# Mutations in an antibody Fv designed against an MJ1316 domain protein

The target is the MJ1316 RNA cyclic group end recognition domain-containing protein from the TACK group.

Target sequence: MGKGRVAEIISEMLYKPGERPEDYEIIFISRDERGNTEVVRGDEIRALHDRIIVRGREIPHHRIVEIRRRGIVLWKK

Starting Fv, with heavy (HC) and light (LC) chains each numbered sequentially: VH: EVQLVESGGGLVQPGGSLRLSCAASGFTFSRNEMHWVRQAPGKGLEWVASIFPDGGLTYYADSVKGRFTISADTSKNTAYLQMNSLRAEDTAVYYCARGPWVGKVGFDYWGQGTLVTVSS VL: DIQMTQSPSSLSASVGDRVTITCRASQSVIIMLAWYQQKPGKAPKLLIYSATSLYSGVPSRFSGSRSGTDFTLTISSLQPEDFATYYCQQNMSMPLTFGQGTKVEIK

In silico complex, binder last:
């Protein structure tokens, strides 16, 4: 399932020894009225069950549309 | 050297209030998740509350929701647990703990705990 | 809520024994699991982080492993200072939960 794959990537990015969260980009849909995307580096987030915490906001995994590592797309909706 | 020191425990009657403090040193407090974990006499560990550095997001165990408030004062490098409407089942040693951190899921530093006794 | 079920609840062992403690998560926690050691009157100490990684300063006789939702703490050759209570803890979702603990006693 897409939620399971996103959760797996984020958990390993943040918490598997040897990974560098700063090498990752997480692209998600913003809540603004225009539906714009935001990009954050992996070292700017915290993981929860079915969401991430970004700058004090909870972002559900289903709003994540792409994950890159060193510029290479790892996962895309 | 990372240290966490809890204080503010004591004896209180049911319905009373206490505020616990967790003074931190040796790290940047505002960049770390902080947690309260309690242990009733002879029992296991129970998570109570968490505060995240981003925006001060807070989370609570259902058993304490609405009665306890976790907060932090970054200028004093201190986290707090305000405990209201205390009940006998809140009797425990209360620990504060730090973590997780990038690359490390786990609470890597714990205070030595402060005892809260709720009794008539 | 994710429940963490430890087994056994207690065990008796001799110095030099291999000790295995298991912890099962009711839902996937991926690698978001830690093991702690606690001695009477003391705060818990982190042993294993991120399911399988040895925390700094912890003796190499301790190891953690994962198979799906089953997690194992192993002490390869039990030492006198290892008699304590051990807890697993998931950090995948709120509420954060601990196993009920495993007390390791001298046989």

All structures and changes in binding described here are computed predictions, not laboratory measurements.

1. The first candidate carries HC D54V and LC M92Q. HC D54 lies against target R55 and hydrogen-bonds to its backbone, while LC M92 rests on target H49 and forms a backbone hydrogen bond with it. The predicted effect is negative, and the starting Fv remains the working design. No reliable binding arrangement emerges. Valine cannot make the aspartate's side-chain hydrogen bond, which may matter, but either mutation could be responsible.

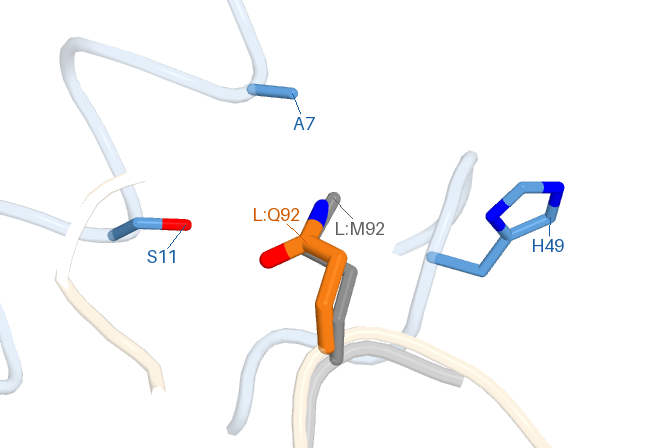
LC M92Q near target A7, S11 and H49, with the old side chain in gray, the new one in orange and target residues in blue. Dashes in these pictures mark polar contacts in a single prediction; the text counts only contacts that most of the models share.

2. HC D54L/Y59M is combined with LC I30V. Besides the contact of HC D54 with target R55, this alters HC Y59, which touches target L48 and hydrogen-bonds to E58, and LC I30, which sits on the target helix at A7, E8 and S11. The modelled interaction gets weaker, and the Fv cannot be placed with confidence. The loss of hydrogen-bonding groups and the smaller side chain on the helix are both plausible causes.

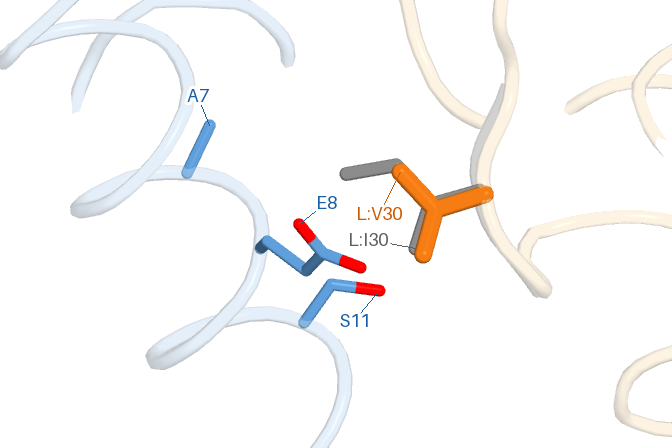
LC I30V beside target A7, E8 and S11.

3. HC G99K adds a long side chain in CDR-H3, where the glycine has no consistent contact with the target. The mutation is predicted to stabilize the complex, and this candidate becomes the working design. The lysine lies along target Y15 and hydrogen-bonds to it. HC W101 gains a backbone hydrogen bond to Y15 and contacts with target E44 and I45, while HC P100 leaves Y15. These gains apparently outweigh the cost of a positive charge near target R46.

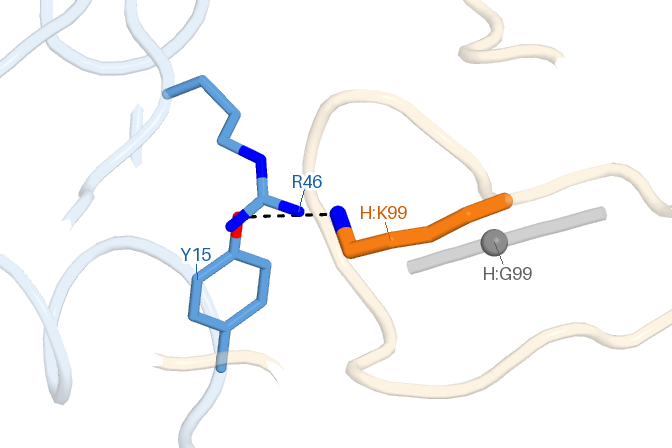
HC G99K with target Y15 and R46.

4. Next come HC R31G/W101F and LC I31T. In the working design, HC R31 forms a salt bridge with target D43, HC W101 covers target E44, I45 and R46, and LC I31 leans on target Y15 and K16. Predicted binding weakens and the pose shifts. The glycine makes no lasting contact, the phenylalanine meets target I45, R46 and I53, and the threonine only grazes Y15. HC K99 also loses Y15, and HC G103 its backbone bond to target L14. Shrinking these side chains together probably loosens the hold on the helix.

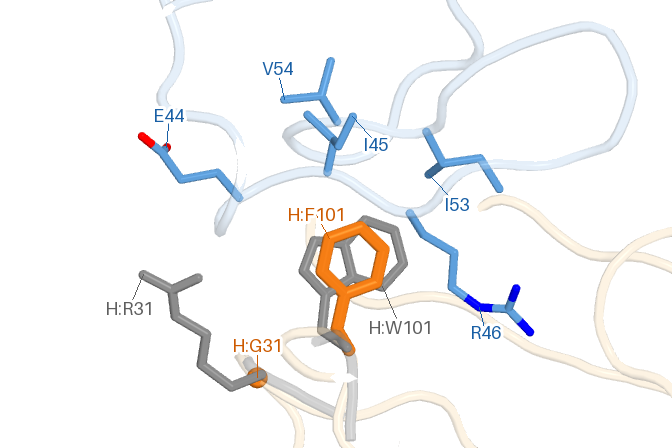
HC W101F/R31G with target E44, I45, R46, I53 and V54, the old binder overlaid on the new pose.

5. HC V105D replaces a valine that lies against target Y15. The predicted effect is negative. The aspartate still touches Y15 but gains no hydrogen bond, and farther away HC Y59 loses its packing against target I53 and E58. In these surroundings, the carboxylate may pay for partial burial without finding a polar partner.

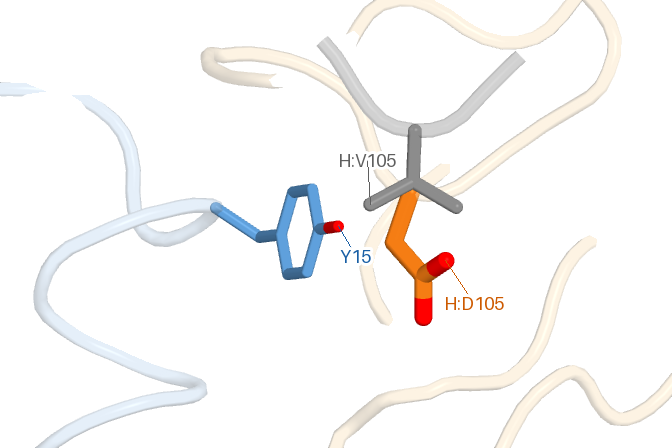
HC V105D next to target Y15.

6. This candidate has HC K99R/V105N and LC S53G. HC K99 and V105 both contact target Y15, the lysine also through a hydrogen bond, and LC S53 just reaches target P17. The changes are predicted to destabilize the complex. Arginine and asparagine both stay against Y15, and the glycine remains marginal. The hydrogen bond from position 99 is gone, however, and HC Y59 again loses packing. The missing bond is a possible cause, though no mutation is tested alone.

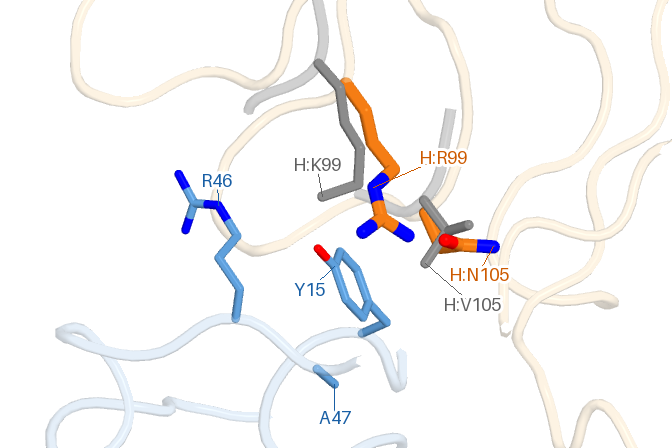
HC K99R/V105N with target Y15, R46 and A47.

7. HC E33D shortens a CDR-H1 side chain that lies against target R46 and forms a salt bridge with it. The modelled interaction gets much weaker, leaving no dependable pose. Since the charge is unchanged, geometry is the likelier explanation: with the loops as they stand in this design, aspartate may not reach the arginine well.

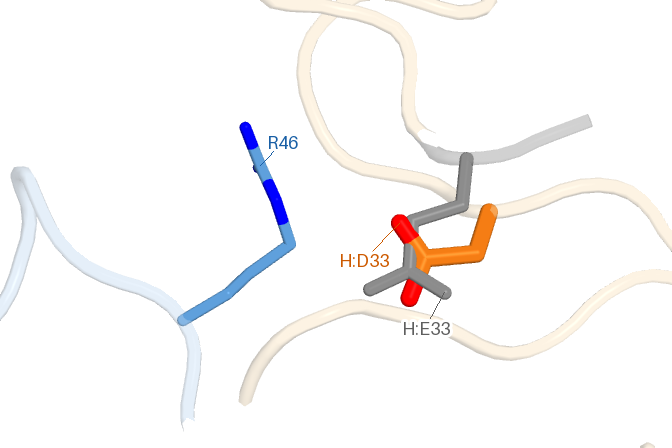
HC E33D and target R46.

8. HC F52E/W101M and LC M92H are made together. HC F52 rests on target R46 and I53, HC W101 spans target E44 to R46, and LC M92 contacts target H49. The predicted effect is strongly negative, and the position of the Fv becomes uncertain. Removing both aromatic rings around R46 and putting a charge beside the hydrophobic I53 could account for this, although the histidine may contribute.

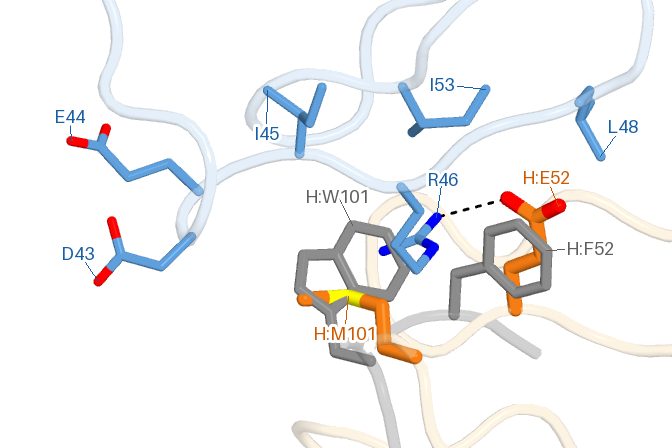
HC W101M/F52E with target D43, E44, I45, R46, L48 and I53.

9. HC V102T exchanges a methyl group for a hydroxyl at a CDR-H3 position that touches target L14, P21 and D43. This is predicted to destabilize the complex greatly, and no trustworthy structure results. The two residues are almost the same shape, so the hydroxyl may be poorly accommodated in this arrangement of the partly nonpolar site.

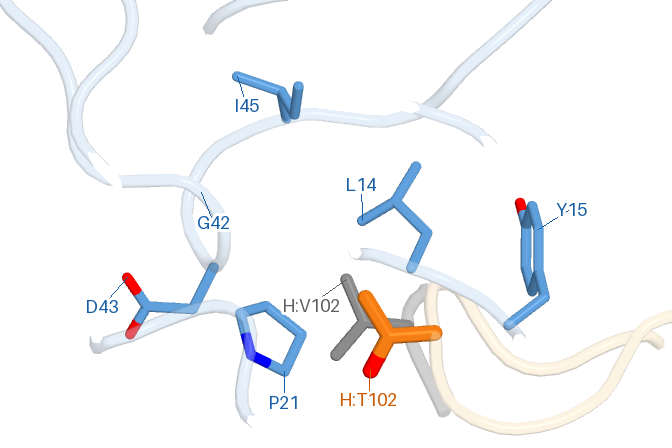
HC V102T among target L14, Y15, P21, G42, D43 and I45.

10. HC V105Y puts an aromatic ring in place of the valine beside target Y15. Modelled binding is far weaker, with no well-defined pose. Aspartate and asparagine both preserved the contact here, which suggests that tyrosine is too bulky for the space.

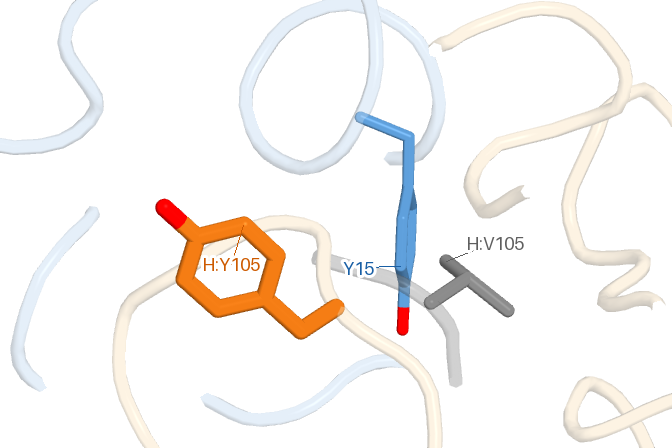
HC V105Y beside target Y15.

11. HC D54Q alters a CDR-H2 residue that now only brushes target R55 and G56. The predicted effect is large and negative, and the complex is no longer modelled reliably. Such light contacts do not explain the loss. Valine, leucine and glutamine all remove the negative charge, so the aspartate may matter for complementing nearby target arginines or for shaping its own loop.

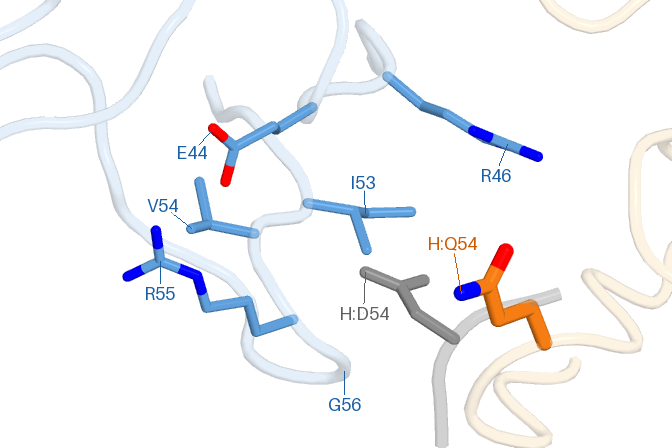
HC D54Q with target E44, R46, I53, V54, R55 and G56.

12. HC E33F is paired with LC S50G. The glutamate forms the salt bridge to target R46, and the serine touches target Y15 and hydrogen-bonds to its backbone. The pair is predicted to destabilize the complex severely, and no convincing placement is found. Neither replacement can make its predecessor's polar interaction, so anchors at both R46 and Y15 are probably lost.

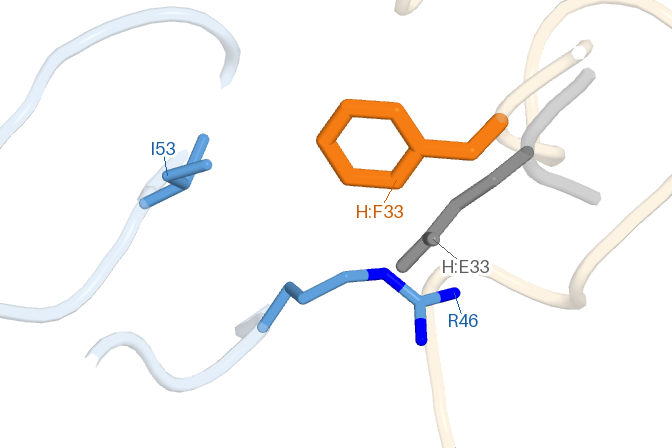
HC E33F near target R46 and I53.

13. HC F52Y/G55A enlarges two CDR-H2 residues: the phenylalanine against target R46 and I53, and a glycine that skims target G56. The modelled interaction becomes much weaker and the pose uncertain. The added hydroxyl may lack room, or the loop may need a backbone conformation that favors glycine. This candidate cannot distinguish the two.

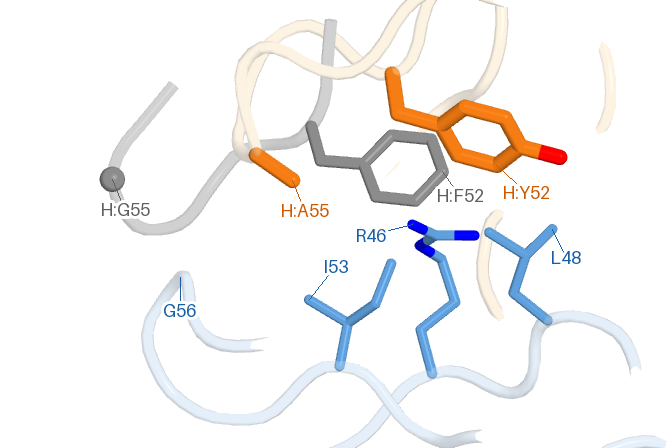
HC F52Y/G55A with target R46, L48, I53 and G56.

14. HC K104Y changes a residue at the very edge of target Y15. The predicted effect is negative. The tyrosine makes no more contact than the lysine did. LC I31 and M32 gain contacts with target E12 and S11, respectively, while HC Y59 loses packing against target I53 and E58. The cost therefore seems indirect, and the local contacts do not explain it.

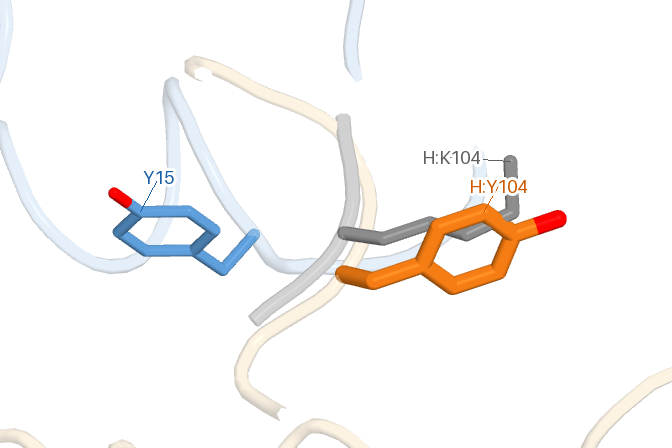
HC K104Y and target Y15.

15. HC V105D returns, now with LC N91L/M92G. The valine contacts target Y15, LC N91 hydrogen-bonds to target R46 through both backbone and side chain, and LC M92 lies on target H49. The modelled interaction gets much stronger, making this the working design. HC D105 now hydrogen-bonds to Y15, as HC K99 and W101 give up their bonds to it. LC L91 keeps the backbone bond to R46, and LC G92 the one to H49. LC S28 gains a backbone bond to H49, and LC M32 reaches target L48. Because V105D alone was unfavorable, the CDR-L3 changes seem necessary, perhaps letting the light chain settle differently once the methionine is gone.

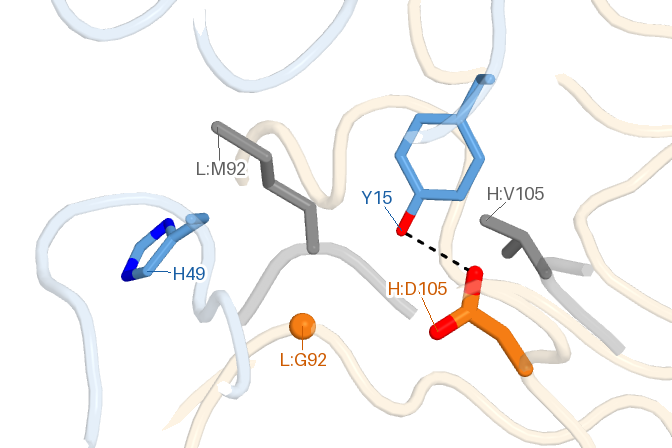
LC M92G and HC V105D with target H49 and Y15.

16. HC E33D/V102T is introduced into this new background, where E33 still pairs with target R46 and V102 touches target P21 and D43. The predicted effect is positive, and both mutations enter the working design. HC D33 keeps the salt bridge, and HC D54 leaves target R55 and G56 to pair with R46 too. HC T102 lies on target L14 and P21, HC G103 regains its backbone bond to L14, and HC K99 returns to target Y15, away from the charge of R46. Each mutation alone was strongly unfavorable earlier, so their value appears to depend on each other, on the changes from candidate 15, or on both.

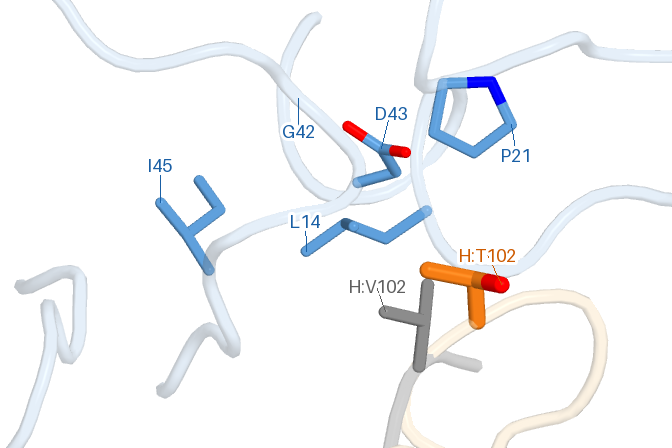
HC V102T with target L14, P21, G42, D43 and I45.

17. HC T102A is combined with LC I30L/L91Y. The threonine contacts target L14 and P21, LC I30 contacts target A7, S11 and H49, and LC L91 lightly touches target L48. The candidate is predicted to destabilize the complex greatly and is not kept. The alanine trades L14 for target D43, the new leucine trades A7 and S11 for target K3, and the tyrosine only skims target Y15, A47 and L48. LC I31 and M32 also lose S11, and HC K99 loses Y15. A poorer fit along the helix is the likely cause, though it cannot be assigned to one mutation.

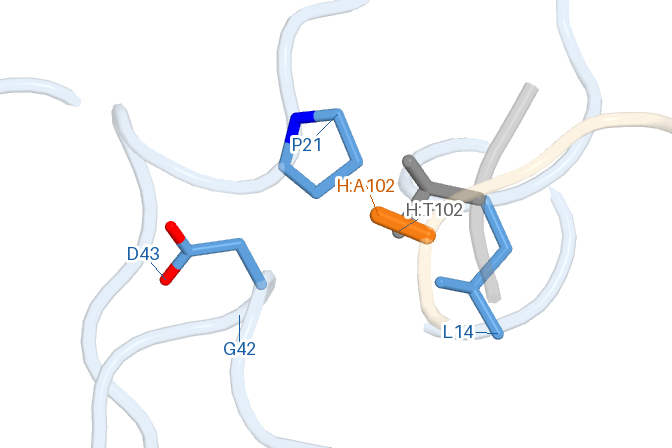
HC T102A with target L14, P21, G42 and D43.

The best design overall is candidate 16, which carries HC E33D/G99K/V102T/V105D and LC N91L/M92G. Its interface is modelled with confidence, and its predicted binding is far stronger than that of the starting Fv.

Final sequence: VH: EVQLVESGGGLVQPGGSLRLSCAASGFTFSRNDMHWVRQAPGKGLEWVASIFPDGGLTYYADSVKGRFTISADTSKNTAYLQMNSLRAEDTAVYYCARKPWTGKDGFDYWGQGTLVTVSS VL: DIQMTQSPSSLSASVGDRVTITCRASQSVIIMLAWYQQKPGKAPKLLIYSATSLYSGVPSRFSGSRSGTDFTLTISSLQPEDFATYYCQQLGSMPLTFGQGTKVEIK

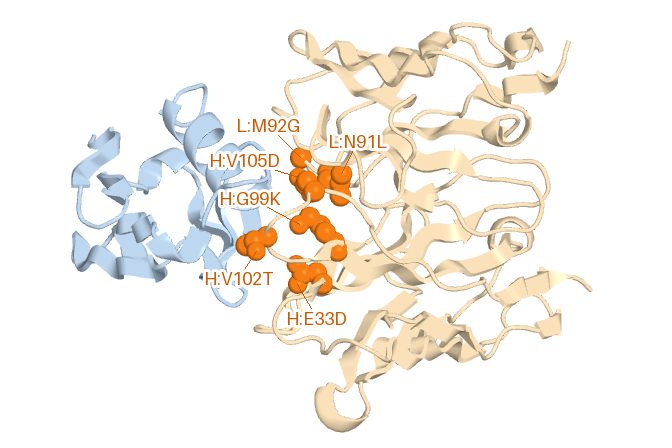
The final complex, with the target in pale blue, the binder in pale orange and the side chains that differ from the start as orange spheres.

The predictions favor a binder that holds target Y15 and R46 together. Around Y15, they favor lysine at HC 99, a compact residue at HC 105 (aspartate, given the altered CDR-L3) and a serine hydrogen bond from LC 50. At R46, they favor carboxylates at HC 33 and 54, flanked by the aromatic HC F52 and W101.

Branched side chains suit the neighboring surfaces: LC I30 and I31 on the target helix from A7 to Y15, and HC T102 on target L14 and P21. Backbone hydrogen bonds from HC G103 to target L14, and from LC S28 and G92 to target H49, secure the edges, so LC 92 needs no side chain. LC M32 and M94 supply nonpolar contact with target L48, while HC Y59 and LC R66 give polar partners to target E58 and E8.

The predictions disfavor removing the charge at HC 54 and placing tyrosine at HC 104 or 105. They also disfavor combinations that replace the aromatic residues near R46 or loosen contact with the helix. These preferences depend on context, since three of the retained mutations were unfavorable when tried alone.